# Fitting a helical minibinder to a Deinococcus DUF6848 protein

A phenylalanine stands at the start of one of the target's helices, just past a loop carrying an arginine and an asparagine. The site extends from there across small hydrophobic residues to an acidic edge. The target is a DUF6848 domain-containing protein from Deinococcus, possibly just one domain of it, and the binder has 94 residues.

Target sequence: MPEYSPEREDTQLSNQSRASFGGAHASIDGGNQPQTPSKPASAAPTTFAGVSKAKVTEWRSEYGDDRVKLLSVPIGSERQQFIVRGPSKGEYDRYLSEVAKSDRNFDRVNVATRNLFASCLLAPDIDTIRAIWERYPALTNTMTEPVMTMAGTDLEVREETF

Starting binder: PSEEERERIIRELIEVVESFVKRGRPSENQEDYARILDLGEELVREYGVDLSDIREIFREVYKKHGGSKSDAAQLFNRLHAFIQARELEEEEEQ

All structures and binding outcomes here are computed predictions, and none was measured in an assay.

The binder's fourth helix lies along the site, while its second helix and the preceding loop meet target Arg104, Asn105 and Phe106. Each round makes substitutions in the parent sequence, meaning the best binder so far.

## Round 1: Ala73Lys and Leu88Arg

On the binder's fourth helix, Ala73 rests against target Glu145, and Leu88 has no steady contact. With both replaced, predicted binding is stronger, and this becomes the parent sequence. Lys73 forms salt bridges with target Glu145 and Asp154, while Arg88 pairs with Asp93 and lies against Leu96. Matching these acidic residues probably helps, though the round cannot divide the credit.

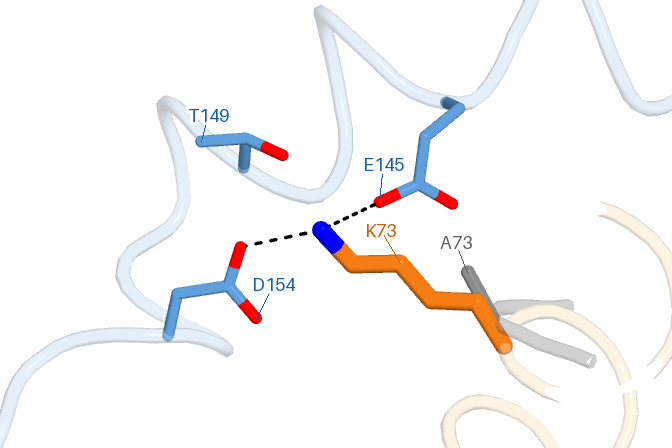
Ala73Lys near target Glu145, Thr149 and Asp154, with the old side chain gray, the new one orange and target residues blue. Only one of the repeated predictions is pictured each time, with dashes for its possible hydrogen bonds; some don't hold up in repeat predictions, and the text doesn't count them.

## Round 2: Pro26Trp

Binder Pro26, in the loop before the second helix, packs against target Phe106. Tryptophan here is expected to hurt, so proline stays. The indole still touches Phe106 but finds no new partner. The contacts do not explain the loss, though the large ring may fit poorly among its present neighbours.

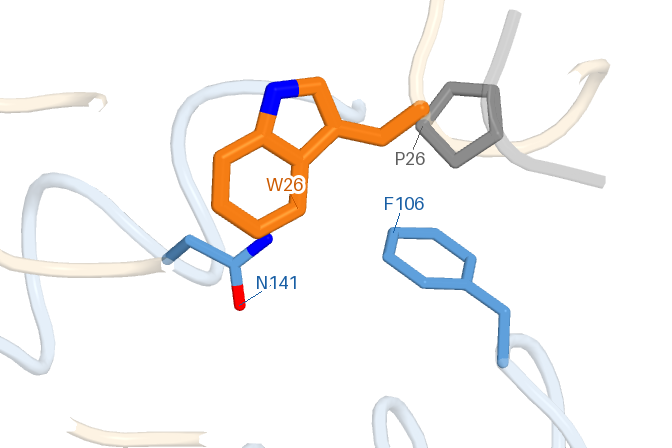
Pro26Trp with target Phe106 and Asn141.

## Round 3: Glu89Asp

Binder Glu89, late in the fourth helix, leans on target Ala100. Shortening it leaves predicted binding about the same, and glutamate is retained. Aspartate only grazes Ala100, which suggests this contact contributes little.

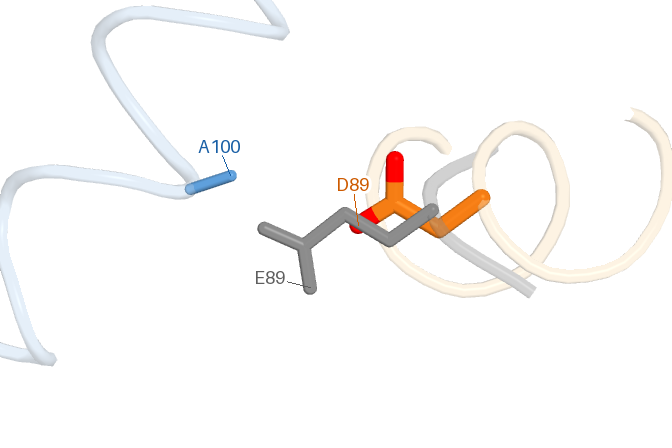
Glu89Asp beside target Ala100.

## Round 4: Phe82Leu and Glu89Ser

Binder Phe82, on the fourth helix, lies against target Arg104, while Glu89 touches Ala100. Predicted binding is weaker for the pair, and neither is kept. Leu82 still meets Arg104, which gains a salt bridge from binder Glu41, but Ser89 loses steady contact. An aromatic face may suit the arginine better than leucine does, although the serine could share the blame.

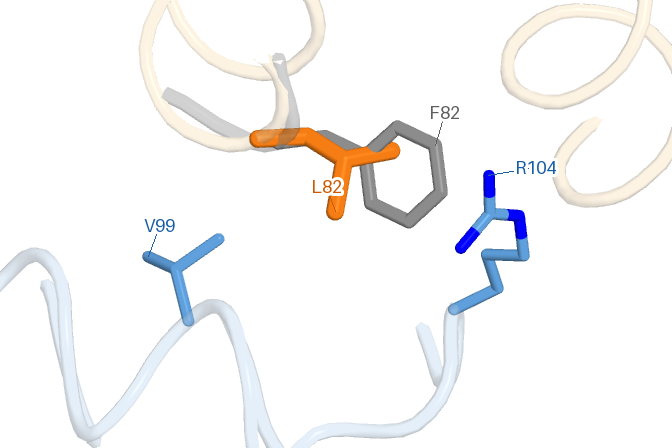
Phe82Leu with target Val99 and Arg104.

## Round 5: Arg25Asn and Ala81Gly

The binder's loop residue Arg25 has no steady target contact, and Ala81 in the fourth helix packs against target Tyr95 and Val99. Together the substitutions are expected to help, and both carry forward. Asn25 also stays clear of the target, Gly81 only brushes Tyr92, Leu96 and Val99, and binder Gln30 gains a hydrogen bond to target Asp107. Removing the methyl may let the helix settle, but neither substitution is tested alone.

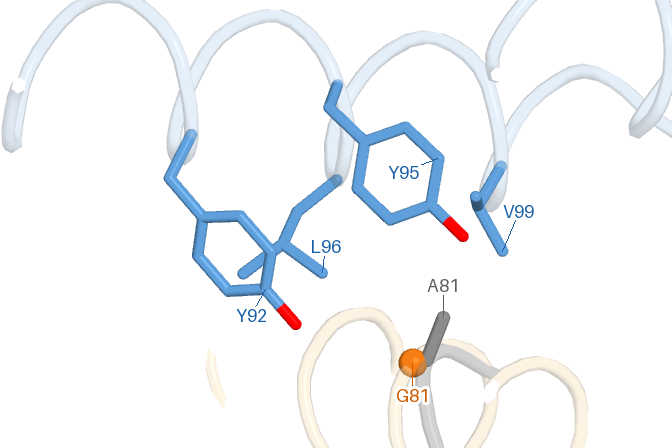
Ala81Gly facing target Tyr92, Tyr95, Leu96 and Val99.

## Round 6: Lys73Ala and Glu89Lys

Binder Lys73 bridges target Glu145 and Asp154, and Glu89 rests on Ala100. Here predicted binding is far weaker, so the parent sequence stands. Ala73 touches Glu145 but makes neither salt bridge, Lys89 has no steady contact, and binder Gln30 loses its bond to Asp107. The missing charge pairs are the likeliest cause, though Lys89 may contribute.

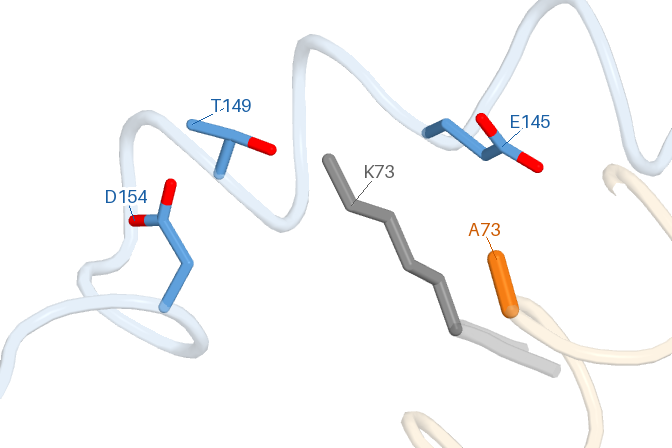
Lys73Ala with target Glu145, Thr149 and Asp154.

## Round 7: Arg78His

Binder Arg78, midway along the fourth helix, packs on target Phe106 and Val109 and hydrogen-bonds to Asn110 and the Phe106 backbone. Histidine gives stronger predicted binding and joins the parent sequence. It gives up the backbone bond but keeps the other contacts, while binder Gln74 now reaches Phe106 and bonds to Asn110. A compact polar ring plausibly does the arginine's job while leaving room for that neighbour.

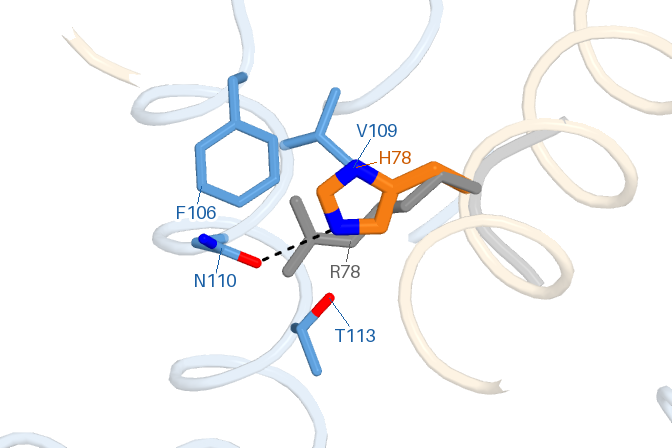
Arg78His among target Phe106, Val109, Asn110 and Thr113.

## Round 8: Lys73Arg and Glu89Val

Binder Lys73 pairs with target Glu145 and Asp154, while Glu89 contacts Ala100. The substitutions make little difference to predicted binding and are set aside. Arg73 preserves both salt bridges, binder Asn77 gains a hydrogen bond to Glu145, and Val89 skims Ala100. Either long basic side chain seems to serve at position 73.

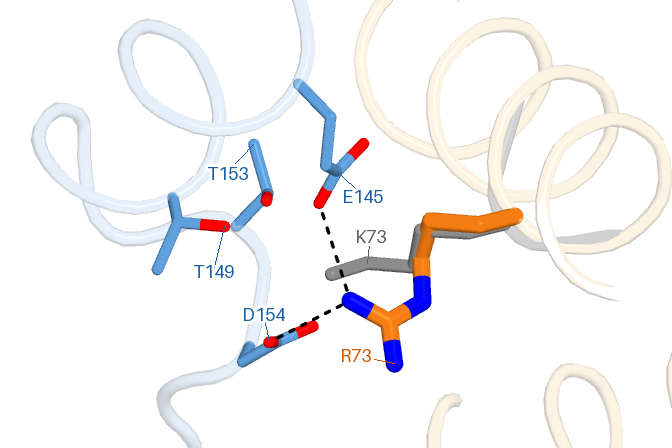
Lys73Arg near target Glu145, Thr149, Thr153 and Asp154.

## Round 9: Asp38Thr and His78Ile

Binder Asp38, on the second helix, forms a salt bridge with target Arg104, and His78 contacts Phe106, Val109 and Asn110. This combination is expected to hurt badly and is dropped. Thr38 hydrogen-bonds to Arg104, whose salt bridge passes to binder Glu41, and Ile78 retains only Val109. Binder Phe20 also leaves Phe106, and Ser70 trades Asn141 for Glu145. Losing the polar ring may unseat the binder, but the threonine's share is unknown.

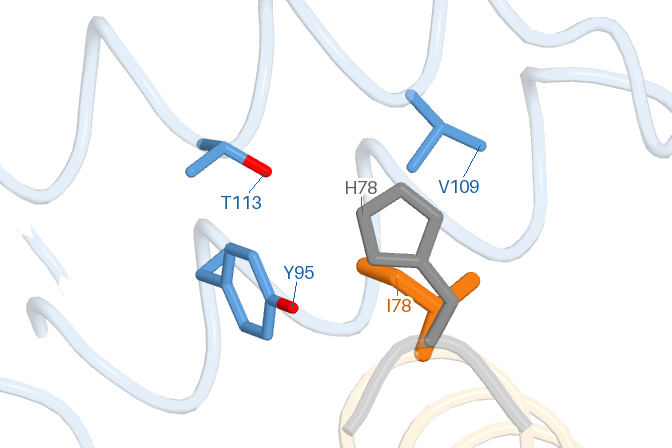
His78Ile with target Tyr95, Val109 and Thr113, the old binder laid onto the new pose.

## Round 10: Phe20Asn and Pro26Trp

Binder Phe20, on the first helix, and Pro26 both pack against target Phe106. Predicted binding is roughly unchanged, and the parent sequence remains. Trp26 touches Phe106, Asn20 has no steady contact, and binder Asp71 loses its bond to Asn141. Since tryptophan alone was expected to hurt, a smaller residue at 20 may make room for it, though the parent sequence has also changed since then.

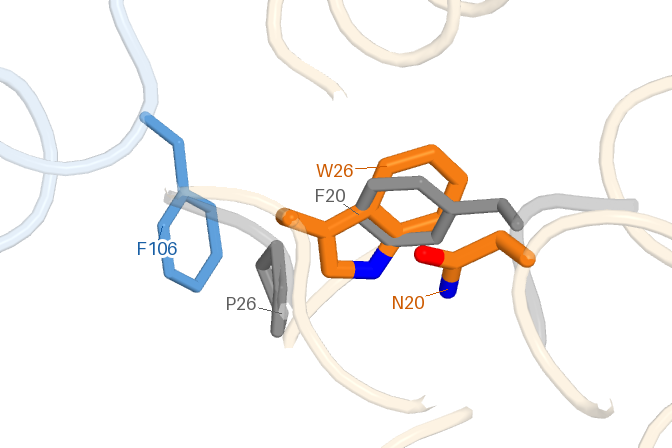
Pro26Trp and Phe20Asn around target Phe106.

## Round 11: Ala85Gly

Binder Ala85, on the fourth helix, sits against target Leu96, Val99 and Ala100. Glycine is expected neither to help nor to hurt, so alanine stays. Only glancing contacts with Leu96 and Ala100 survive, suggesting that the methyl is dispensable.

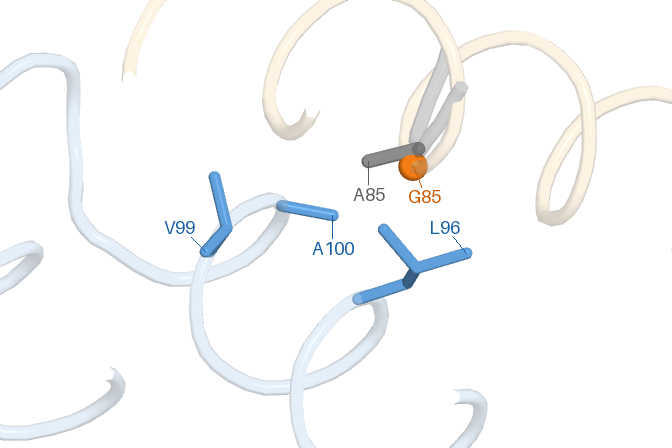
Ala85Gly opposite target Leu96, Val99 and Ala100.

## Round 12: Arg88Gln

Binder Arg88 now packs against target Asp93 and Leu96, without its earlier salt bridge. With glutamine, predicted binding holds about level, and arginine is kept. Gln88 touches only Leu96, so the positive charge appears unnecessary.

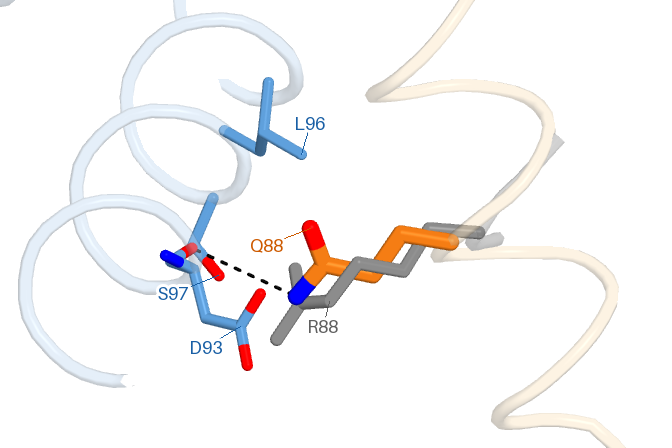
Arg88Gln with target Asp93, Leu96 and Ser97.

## Round 13: Arg88Met

The same binder arginine, lying on target Asp93 and Leu96, becomes methionine. No clear change in predicted binding follows, and the substitution is not adopted. Met88 packs on Leu96 and Ser97. All three side chains reach Leu96, apparently regardless of their end groups.

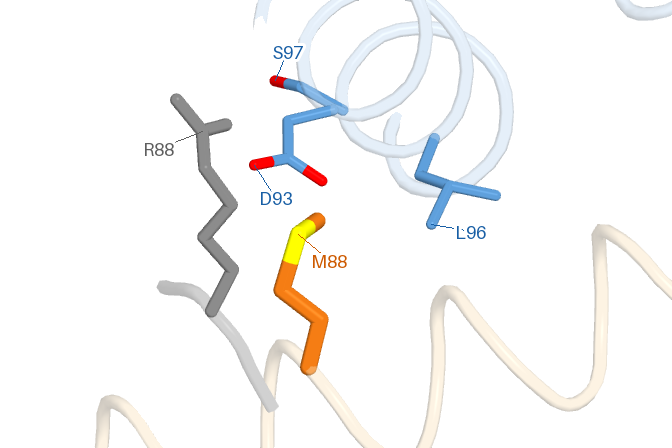
Arg88Met with target Asp93, Leu96 and Ser97.

## Round 14: Asp38Glu and Phe82Tyr

Binder Asp38 and Phe82 both engage target Arg104, by a salt bridge and by packing respectively. Predicted binding is comparable, leaving the parent sequence in place. Glu38 keeps the bridge, Tyr82 keeps the packing, and binder Arg86 no longer sits close to the like-charged Arg104. Preserving an acid and an aromatic ring probably explains the tolerance.

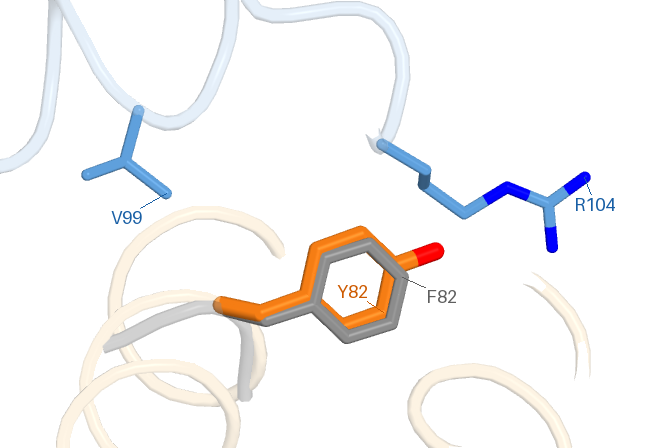
Phe82Tyr beside target Val99 and Arg104.

## Round 15: Phe20Ile and Ser27Ala

Binder Phe20 touches target Phe106, and Ser27 in the loop hydrogen-bonds to Asp107. Changing both scarcely moves predicted binding, and neither carries forward. Ile20 has no steady contact, while Ala27 gives up the bond and packs on Phe106. Either the lost contacts are minor or the new one compensates.

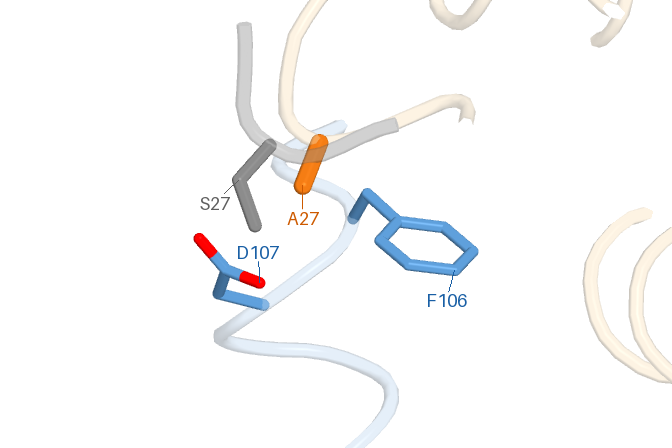
Ser27Ala with target Phe106 and Asp107.

## Round 16: Tyr33Met

Binder Tyr33, on the second helix, spans target Arg104, Asn105 and Phe106. Methionine makes predicted binding much weaker, so tyrosine stays. Met33 reaches only Phe106, and several other contacts lapse, including the bonds from binder Ser27 to Asp107 and Ser70 to Asn141. The broad ring likely braces this stretch of target in a way that a flexible chain cannot.

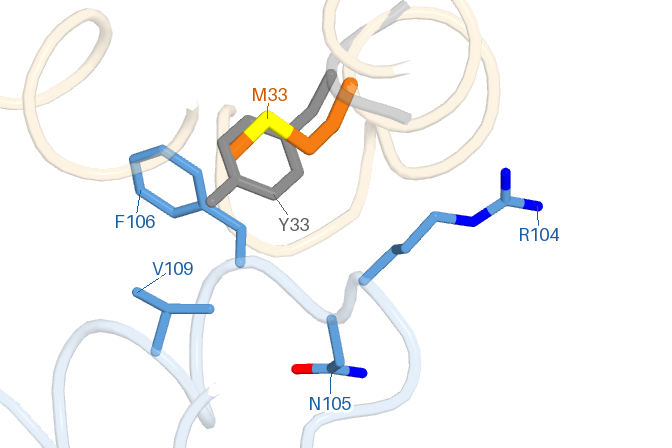
Tyr33Met with target Arg104, Asn105, Phe106 and Val109.

## Round 17: His78Tyr and Ala85Arg

Binder His78 contacts target Phe106, Val109 and Asn110, while Ala85 faces Leu96, Val99 and Ala100. The pair is expected to hurt severely and is discarded. No reliable placement of the binder emerges, so there are no new contacts to interpret. Both substitutions add bulk at closely packed positions, and either might prevent seating.

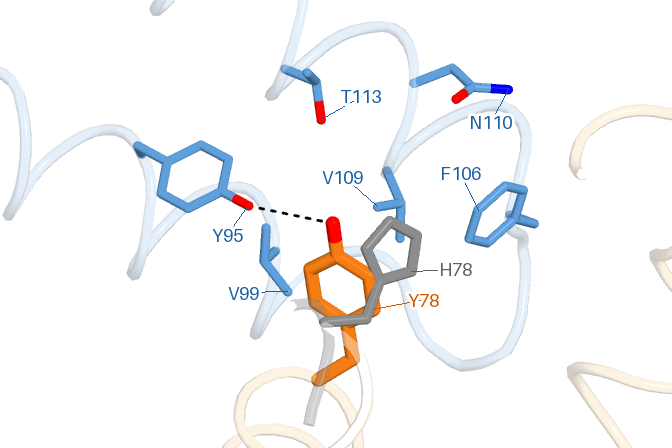
His78Tyr with target Tyr95, Val99, Phe106, Val109, Asn110 and Thr113.

## Round 18: Asp71Asn

Binder Asp71, early in the fourth helix, hydrogen-bonds to target Asn141. Predicted binding is similar with the amide, and aspartate is retained. Asn71 keeps the bond, which therefore seems not to need a charge, although binder Ala85 and Glu89 lose their respective contacts with Val99 and Ala100.

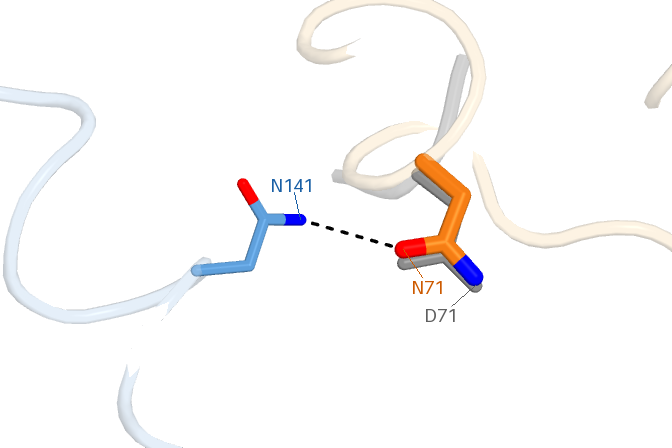
Asp71Asn beside target Asn141.

## What this target wants from a binder

The best design is the round 7 sequence, carrying Arg25Asn, Ala73Lys, Arg78His, Ala81Gly and Leu88Arg. Its predicted binding is far stronger than the starting binder's, and its interface is modelled with confidence.

Final binder: PSEEERERIIRELIEVVESFVKRGNPSENQEDYARILDLGEELVREYGVDLSDIREIFREVYKKHGGSKSDAKQLFNHLHGFIQAREREEEEEQ

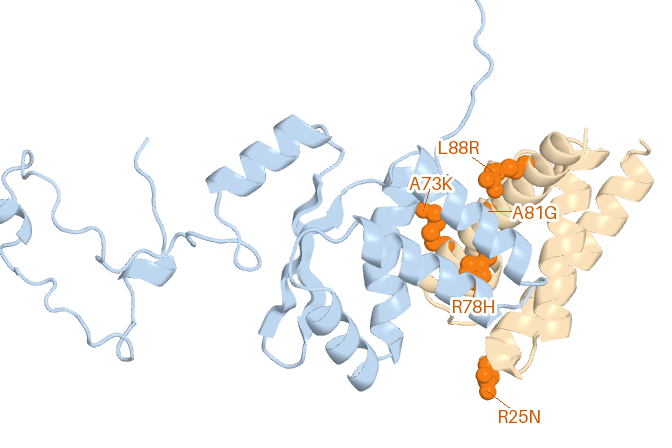
The final complex, with the target pale blue, the binder pale orange and side chains that differ from the start as orange spheres.

The predictions favor tyrosine at binder position 33, covering target Arg104 to Phe106, and histidine at 78, touching Phe106 and Val109 while bonding to Asn110. Single substitutions support both choices. Paired substitutions point to lysine or arginine at 73 for target Glu145 and Asp154, an acid at 38 and an aromatic ring at 82 for Arg104, and small residues at 81 and 85 against the helix bearing Leu96 and Val99. Binder positions 20, 27, 71, 88 and 89 look more forgiving.

The predictions argue against methionine at 33 and against tryptophan at 26 while Phe20 remains. Less certainly, because each came with a second substitution, they also disfavor removing the charge at 73, leucine at 82, isoleucine or tyrosine at 78, and arginine at 85.